# A nanobody interface on a bacterial glutaredoxin

The nanobody covers a surface of bacterial glutaredoxin that runs from a helix with exposed proline and valine, across a loop rich in proline and threonine, to the start of another helix. Charged side chains border this patch.

Target sequence: MSEIRQALEQAIEDNKICLFVKGTKEMPRCGFSASVIEIFKQLDVPFTCVDILADPRLRPELVSISQWPTTPQIFLNGEFIGGGDIIREMFANGELRPMVEQALAS

Starting nanobody: EVQLVESGGGLVQPGGSLTLSCAASGFTVDDYSMAWYRQAPGKKRELVAGVFEDGGTYYMDSVKGRFTISRDNAKNSVYLQMNSLRAEDTAVYYCAAWEDDESRAAYWGQGTLVTVSS

Co-folded model of the target and the binder:
Amino acid sequence: MSEIRQALEQAIEDNKICLFVKGTKEMPRCGFSASVIEIFKQLDVPFTCVDILADPRLRPELVSISQWPTTPQIFLNGEFIGGGDIIREMFANGELRPMVEQALAS
Amino acid sequence: EVQLVESGGGLVQPGGSLTLSCAASGFTVDDYSMAWYRQAPGKKRELVAGVFEDGGTYYMDSVKGRFTISRDNAKNSVYLQMNSLRAEDTAVYYCAAWEDDESRAAYWGQGTLVTVSS
Repeated sequence: MSEIRQALEQAIEDNKICLFVKGTKEMPRCGFSASVIEIFKQLDVPFTCVDILADPRLRPELVSISQWPTTPQIFLNGEFIGGGDIIREMFANGELRPMVEQALAS
Repeated sequence: EVQLVESGGGLVQPGGSLTLSCAASGFTVDDYSMAWYRQAPGKKRELVAGVFEDGGTYYMDSVKGRFTISRDNAKNSVYLQMNSLRAEDTAVYYCAAWEDDESRAAYWGQGTLVTVSS
């Protein structure tokens, strides 16, 4: 198991809300990443962003873990729950907040 | 019109090799994340390998070290070199084009059958 794979799995396990995005929470590098970050900011909860552009090995290893070929990727309590379009849909439908609150309470 | 056409499938013995091709028309392959999927009889379609728009490649654990993906922008094509083939690699192989952030691929090919049998 590579050091990159181990670091990603550790980040997923150690953070109740873990977003894999292009760029940082403060400087997103793509509109899709920016929109997901904004959603979690509006929920007013603590969350972790991992910049998959910080090391070119991160993105390939993340895809191997999740079996999902695109970014952003969102993990709650170690479970991949979807990409950006799924998150935006869940937020619009009112489904995201209860799921996030349950993840934080566990 | 958009088309993805896979070719190169066939019957091969265990330990053998095949090269699959995916020829794209109606779009430029380096504008998309191109991926190979496979579907064995009675099983769900699963991701195998891909190449991001920037040229970076990735592989699922089951094929890492045996399969190599490549992209030829001049031919607007993606290739999957499959070595050390095993019976569990038997499947219909599909080429797919993904836009970022999407929950589904934008385009799929019709598939090419690979059978690994002695």

All structures and effects on binding are computed, and none has been measured. Numbering is sequential along each chain and follows no antibody scheme. Each mutant is compared with its parent, the best design so far.

## Asp101Glu and Ser103Arg

In the binder's third complementarity-determining region (CDR3), Asp101 touches target Phe32 and Pro72, hydrogen-bonds to the backbone of Thr71 and Gly84, and pairs with Arg88. Binder Ser103 contacts target Trp68, Asp85 and Ile86. Substituting both is predicted to impair binding. Arg103 gains a salt bridge to target Glu89, but the hydrogen bonds at both positions and the Arg88 pairing disappear. The longer side chains may fit poorly, though their effects cannot be separated.

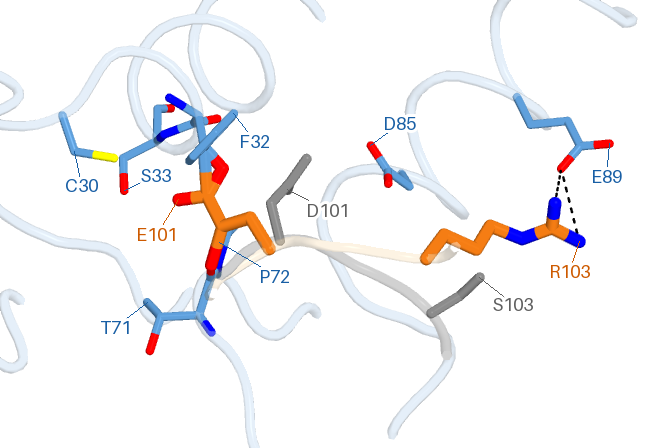
Asp101Glu and Ser103Arg near target Phe32, Thr71, Asp85 and Glu89, with old side chains gray, new ones orange and target residues blue. These views use one predicted model apiece and draw its polar contacts as dashes; the text goes by what most predictions agree on, which may be fewer bonds.

## Tyr58Arg

Binder Tyr58, in CDR2, rests against target Pro60 and Val63. With arginine here, predicted affinity falls sharply. No reliable bound arrangement emerges, perhaps because a flexible, charged side chain covers this nonpolar patch poorly.

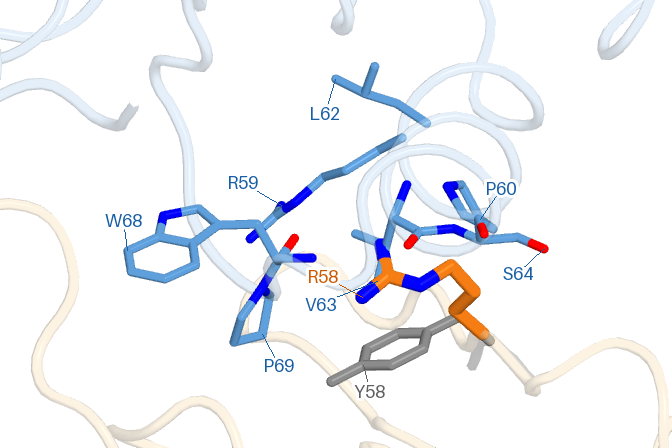
Tyr58Arg, overlaid on the parent's pose, near target Pro60 and Val63.

## Asp101Gly

This substitution removes the binder side chain that pairs with target Arg88 and lies beside Phe32. Predicted binding is about unchanged, and the parent stays. Gly101 retains the backbone hydrogen bond to target Thr71, while binder Asp100 leaves Phe32 and gains a salt bridge to target Arg59. Gains and losses may balance.

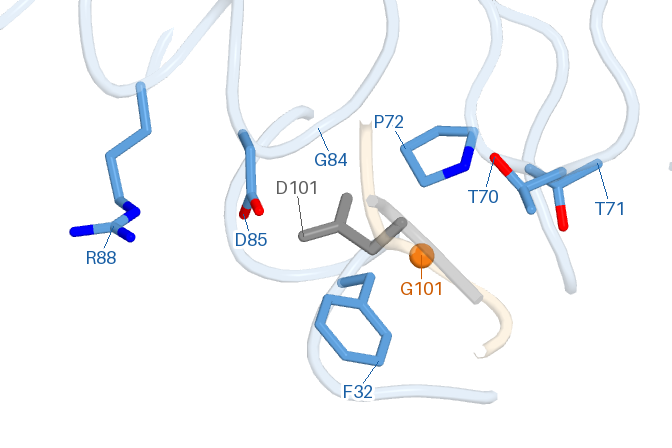
Asp101Gly beside target Phe32, Thr71 and Arg88.

## Ser103Thr

Binder Ser103 sits against target Trp68 and Ile86 and hydrogen-bonds to Asp85. The threonine mutant is a poorer predicted binder. It keeps the Asp85 bonds but loses Trp68, and binder Asp101 gains a bond to the Asp85 backbone while approaching its negative charge. The added methyl group may shift the loop unfavorably.

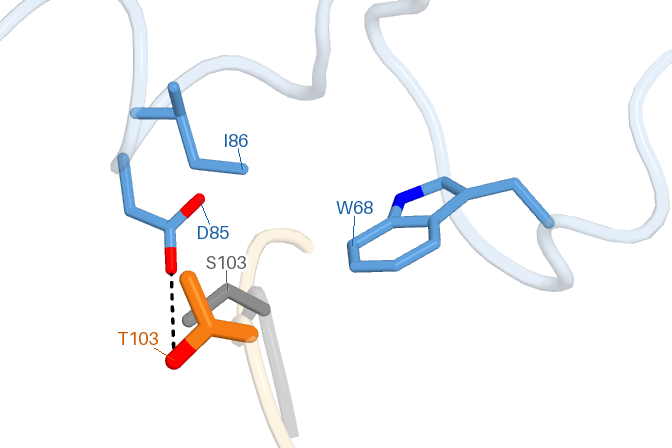
Ser103Thr among target Trp68, Asp85 and Ile86.

## Phe52Gln

The ring of binder Phe52, in CDR2, lies across target Arg59, Pro60 and Val63. Glutamine is predicted to impair binding severely. The mutant cannot be placed with confidence, but a polar amide plausibly fails to replace the ring's broad hydrophobic face.

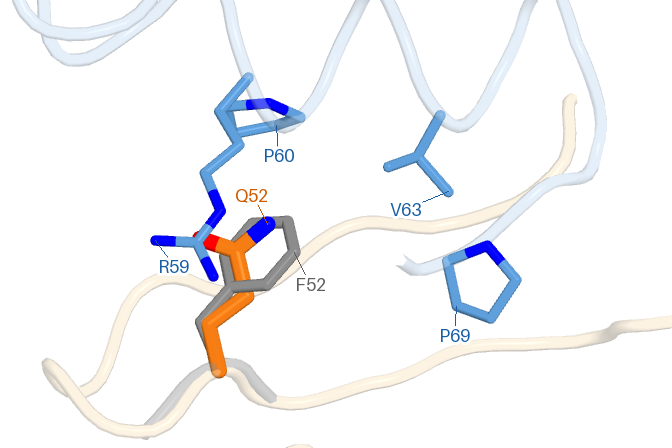
Phe52Gln, superimposed on the parent's pose, beside target Arg59, Pro60 and Val63.

## Tyr58Leu

Leucine replaces the binder ring over target Pro60 and Val63 with a branched aliphatic group. This mutant is a far poorer predicted binder. Its contacts are uncertain, but the result suggests that hydrophobicity alone is insufficient here.

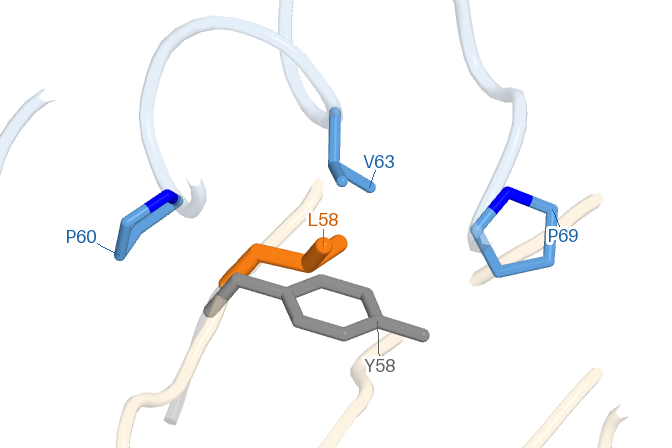
Tyr58Leu, laid onto the parent's pose, near target Pro60, Val63 and Pro69.

## Tyr58Asp

Aspartate puts a short acid where binder Tyr58 meets target Pro60 and Val63. Predicted affinity falls steeply, and the modelled complex is unreliable. Losing the ring and pressing a charge against nonpolar groups are both likely costs.

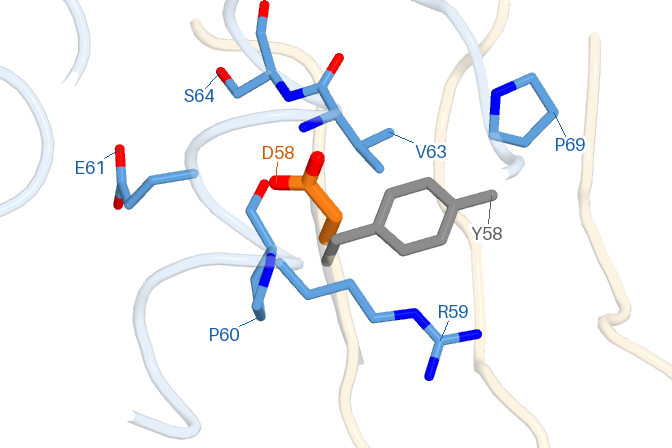
Tyr58Asp, placed in the parent's pose, near target Pro60, Glu61 and Val63.

## Tyr59Gln and Asp101Lys

Binder Tyr59, in CDR2, only grazes target Ser64, whereas Asp101 bonds to target Thr71, Gly84 and Arg88. The double mutant is a poorer predicted binder. Gln59 makes no persistent contact, and Lys101 touches only target Phe32. Reversing the charge near Arg88 is a plausible cause, although neither substitution is tested alone.

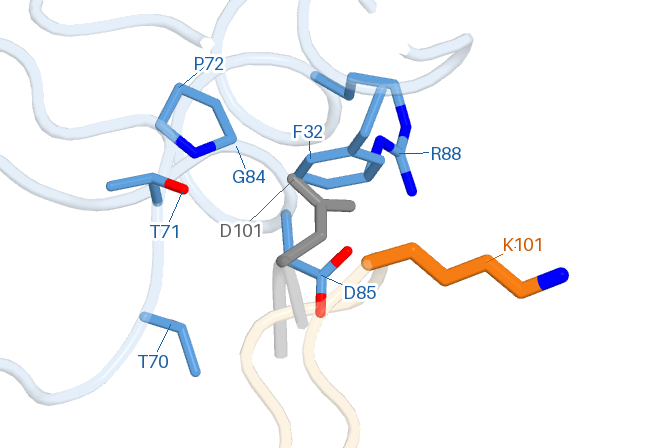
Asp101Lys near target Phe32, Thr71 and Arg88.

## Glu102Arg

Binder Glu102, in CDR3, hydrogen-bonds through its backbone to target Thr70, with its carboxylate close to Asp85. Arginine is predicted to improve binding, and this mutant becomes the parent. The Thr70 bond persists, while binder Asp101 loses its hydrogen bond to target Gly84. Relief of repulsion from Asp85 may explain the gain, but only tentatively, since Arg102 meets a like charge of its own in target Arg88.

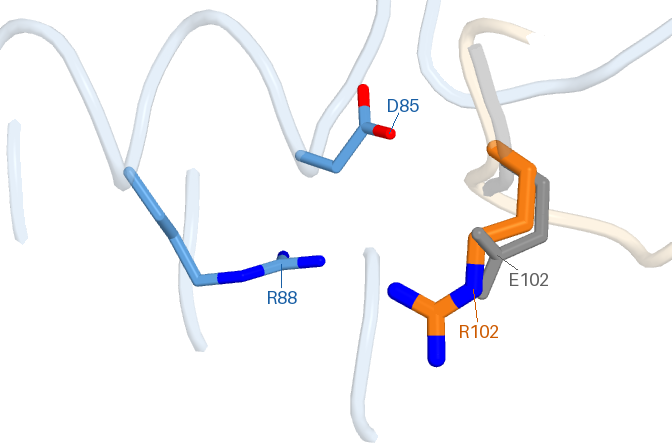
Glu102Arg with target Asp85 and Arg88.

## Asp100Tyr

Binder Asp100, in CDR3, pairs with target Lys22, touches Phe32 and hydrogen-bonds to Thr71. With tyrosine, predicted affinity falls. The ring merely brushes Lys22, Phe32 and Thr70, and binder Asp101 loses a backbone bond to target Asp85. A salt bridge gained between binder Asp54 and target Arg59 apparently cannot offset the poor fit of a bulky residue.

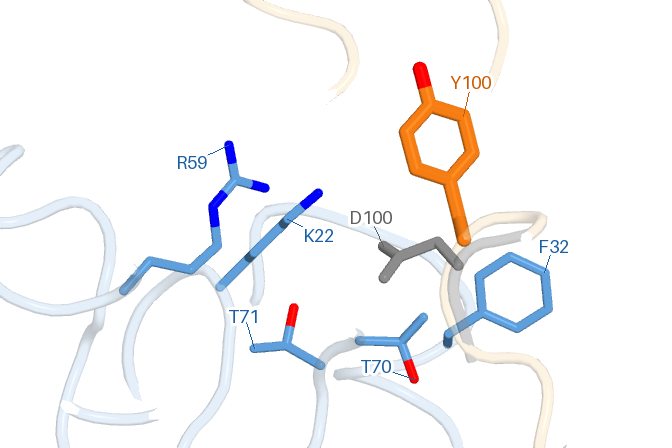
Asp100Tyr near target Lys22, Phe32 and Thr71.

## Tyr58His

Histidine offers a smaller, more polar ring in place of the binder tyrosine on target Pro60 and Val63. It is predicted to impair binding, though less severely than arginine, leucine or aspartate. Both contacts survive, suggesting that a flat ring preserves the fit while a less polar one suits the surface better.

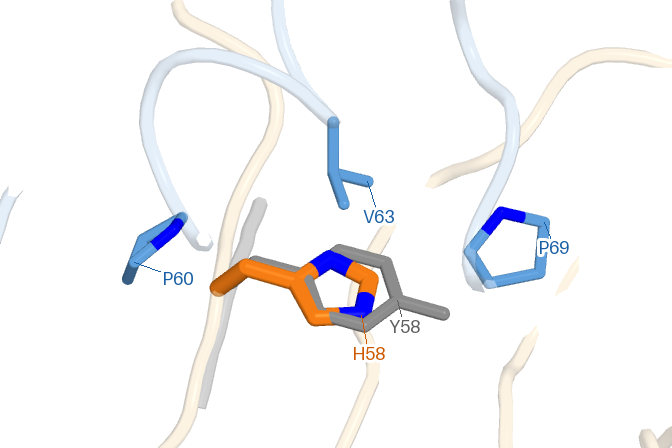
Tyr58His beside target Pro60, Val63 and Pro69.

## Asp100Ser

Serine removes the binder carboxylate that engages target Lys22 and Thr71. Predicted affinity holds roughly level, and the parent is kept. Ser100 makes only glancing contact with Lys22 and Phe32, and binder Asp101 loses its backbone bonds. However, Asp101 takes over the Lys22 salt bridge, while binder Trp98 and Arg102 reach target Trp68 and Phe32, respectively. The loop seems able to compensate around a small residue.

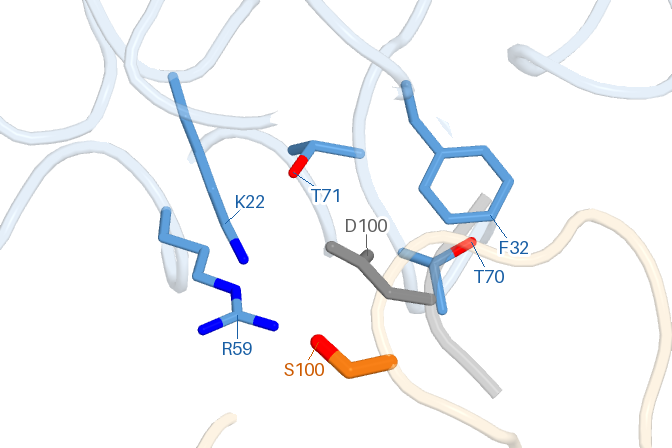
Asp100Ser near target Lys22, Phe32 and Thr71.

## Asp101Gly in the Arg102 parent

Binder Asp101 now touches target Phe32 and Gly84, pairs with Arg88 and makes backbone bonds to Thr71 and Asp85. With glycine, predicted affinity rises, and the substitution is carried forward. Gly101 bonds backbone to backbone with Thr71, Gly84 and Asp85. Binder Asp100 trades its Phe32 contact and a Thr71 hydrogen bond for a salt bridge to target Arg59 and close contact with Thr70 and Thr71.

Glycine probably lets the loop settle closer to the target's main chain. The same substitution is neutral beside Glu102, so its value depends on its neighbor.

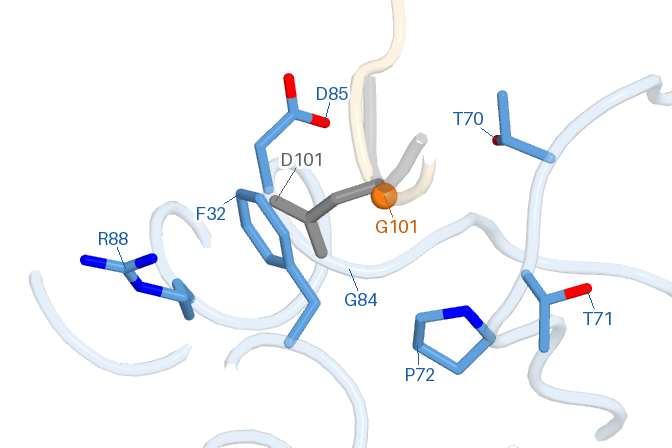
Asp101Gly with target Thr71, Gly84, Asp85 and Arg88.

## Gly101Trp

Tryptophan adds a large ring where binder Gly101 meets the backbone of target Thr71, Gly84 and Asp85. The mutant is a much poorer predicted binder. Trp101 touches only target Phe32, the backbone bonds vanish, and binder Asp100 and Arg102 lose contacts too. Its bulk probably holds the loop away from the surface.

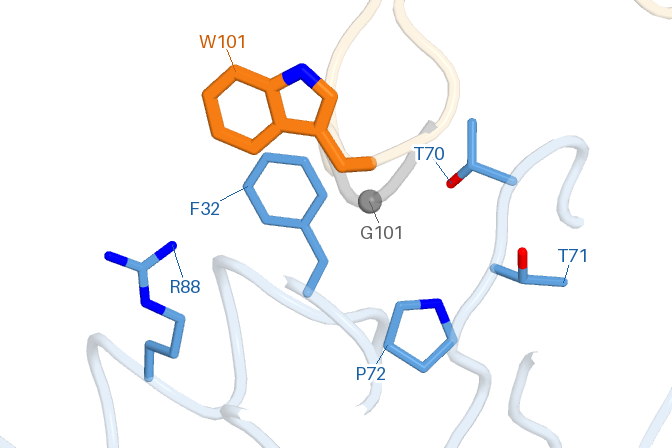
Gly101Trp near target Phe32, Thr70 and Thr71.

## Ser33Ile and Tyr58Phe

Binder Ser33, in CDR1, scarcely reaches target Pro69, while Tyr58 covers Pro60 and Val63. The double mutant is a better predicted binder and becomes the parent. Ile33 lies against target Pro69 and Thr70, and Phe58 keeps the tyrosine's contacts, although binder Glu53 loses its salt bridge to target Lys22. Added nonpolar contact at 33, removal of the hydroxyl at 58, or both could be responsible.

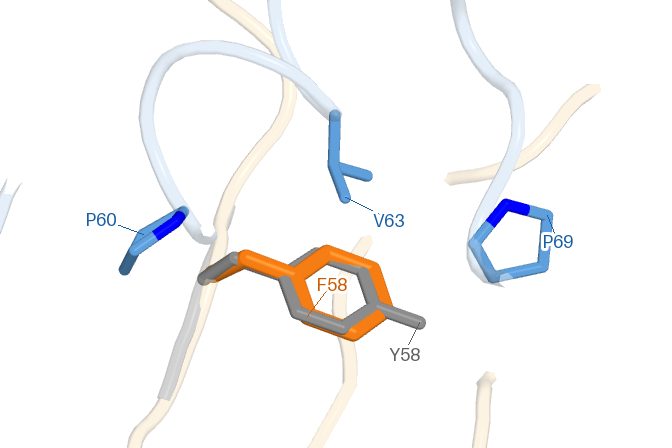
Tyr58Phe beside target Pro60, Val63 and Pro69.

## Trp98Tyr

Binder Trp98, in CDR3, leans on target Pro69 and Thr70. Tyrosine leaves predicted binding much the same, so tryptophan stays. Tyr98 touches the same residues, and binder Glu53 regains its pairing with target Lys22. Either aromatic side chain appears adequate.

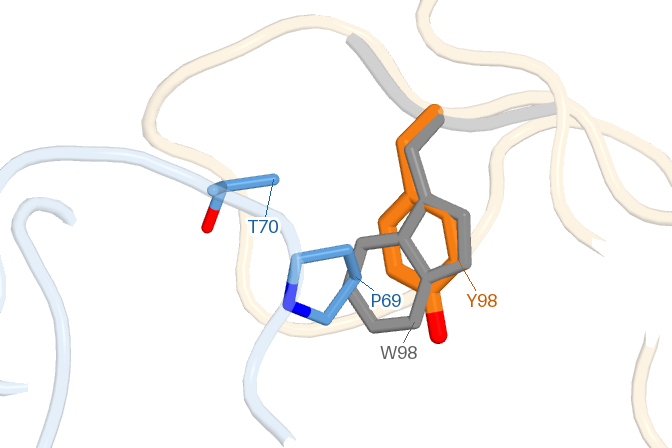
Trp98Tyr with target Pro69 and Thr70.

## Gly101Val

In this parent, binder Gly101 hydrogen-bonds to the backbone of target Thr71 and Asp85. Valine is predicted to impair binding greatly. Val101 contacts only target Phe32, while binder Asp100 and Arg102 lose their hold on target Thr70 and Phe32, respectively. A side chain that branches next to the main chain may prevent the loop conformation needed for the backbone bonds.

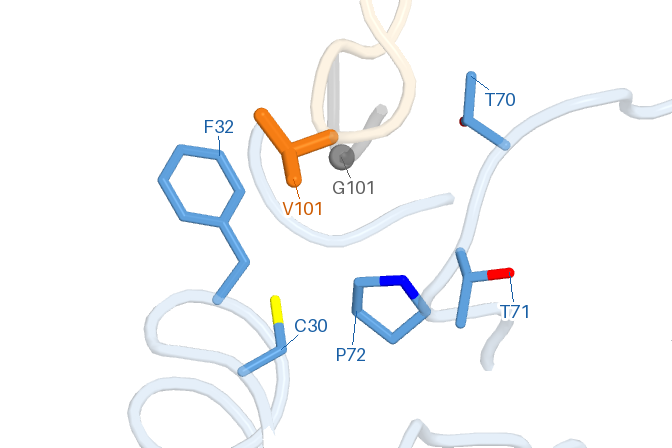
Gly101Val near target Phe32, Thr70, Thr71 and Pro72.

## Ser33Ile, Tyr58Phe, Asp101Gly and Glu102Arg together

The best design of the series carries these four substitutions. It is a far better predicted binder than the starting nanobody, and its interface is modelled with confidence.

Final nanobody: EVQLVESGGGLVQPGGSLTLSCAASGFTVDDYIMAWYRQAPGKKRELVAGVFEDGGTFYMDSVKGRFTISRDNAKNSVYLQMNSLRAEDTAVYYCAAWEDGRSRAAYWGQGTLVTVSS

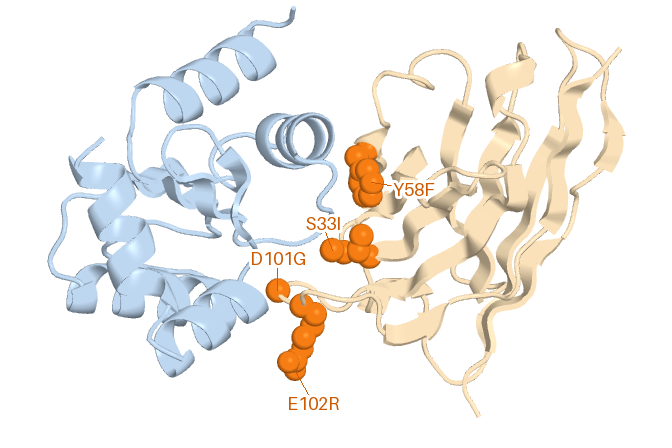
The whole final complex, with the target pale blue, the binder pale orange and the side chains that differ from the start as orange spheres.

The predictions favor nonpolar aromatic rings at binder positions 52 and 58, over target Pro60 and Val63. Against target Pro69 and Thr70, they accept tryptophan or tyrosine at 98 and favor isoleucine at 33, at least together with Phe58. Binder framework residues Leu47, Met60, Asp61 and Lys64 also make contact, but their preferences are untested.

In CDR3, the predictions favor a close approach to the target's backbone: a small polar residue at 100, glycine at 101 alongside arginine at 102, and serine at 103. They argue against giving up either CDR2 ring, placing an acid at 102 near target Asp85, or adding bulk at 100, 103 and especially 101.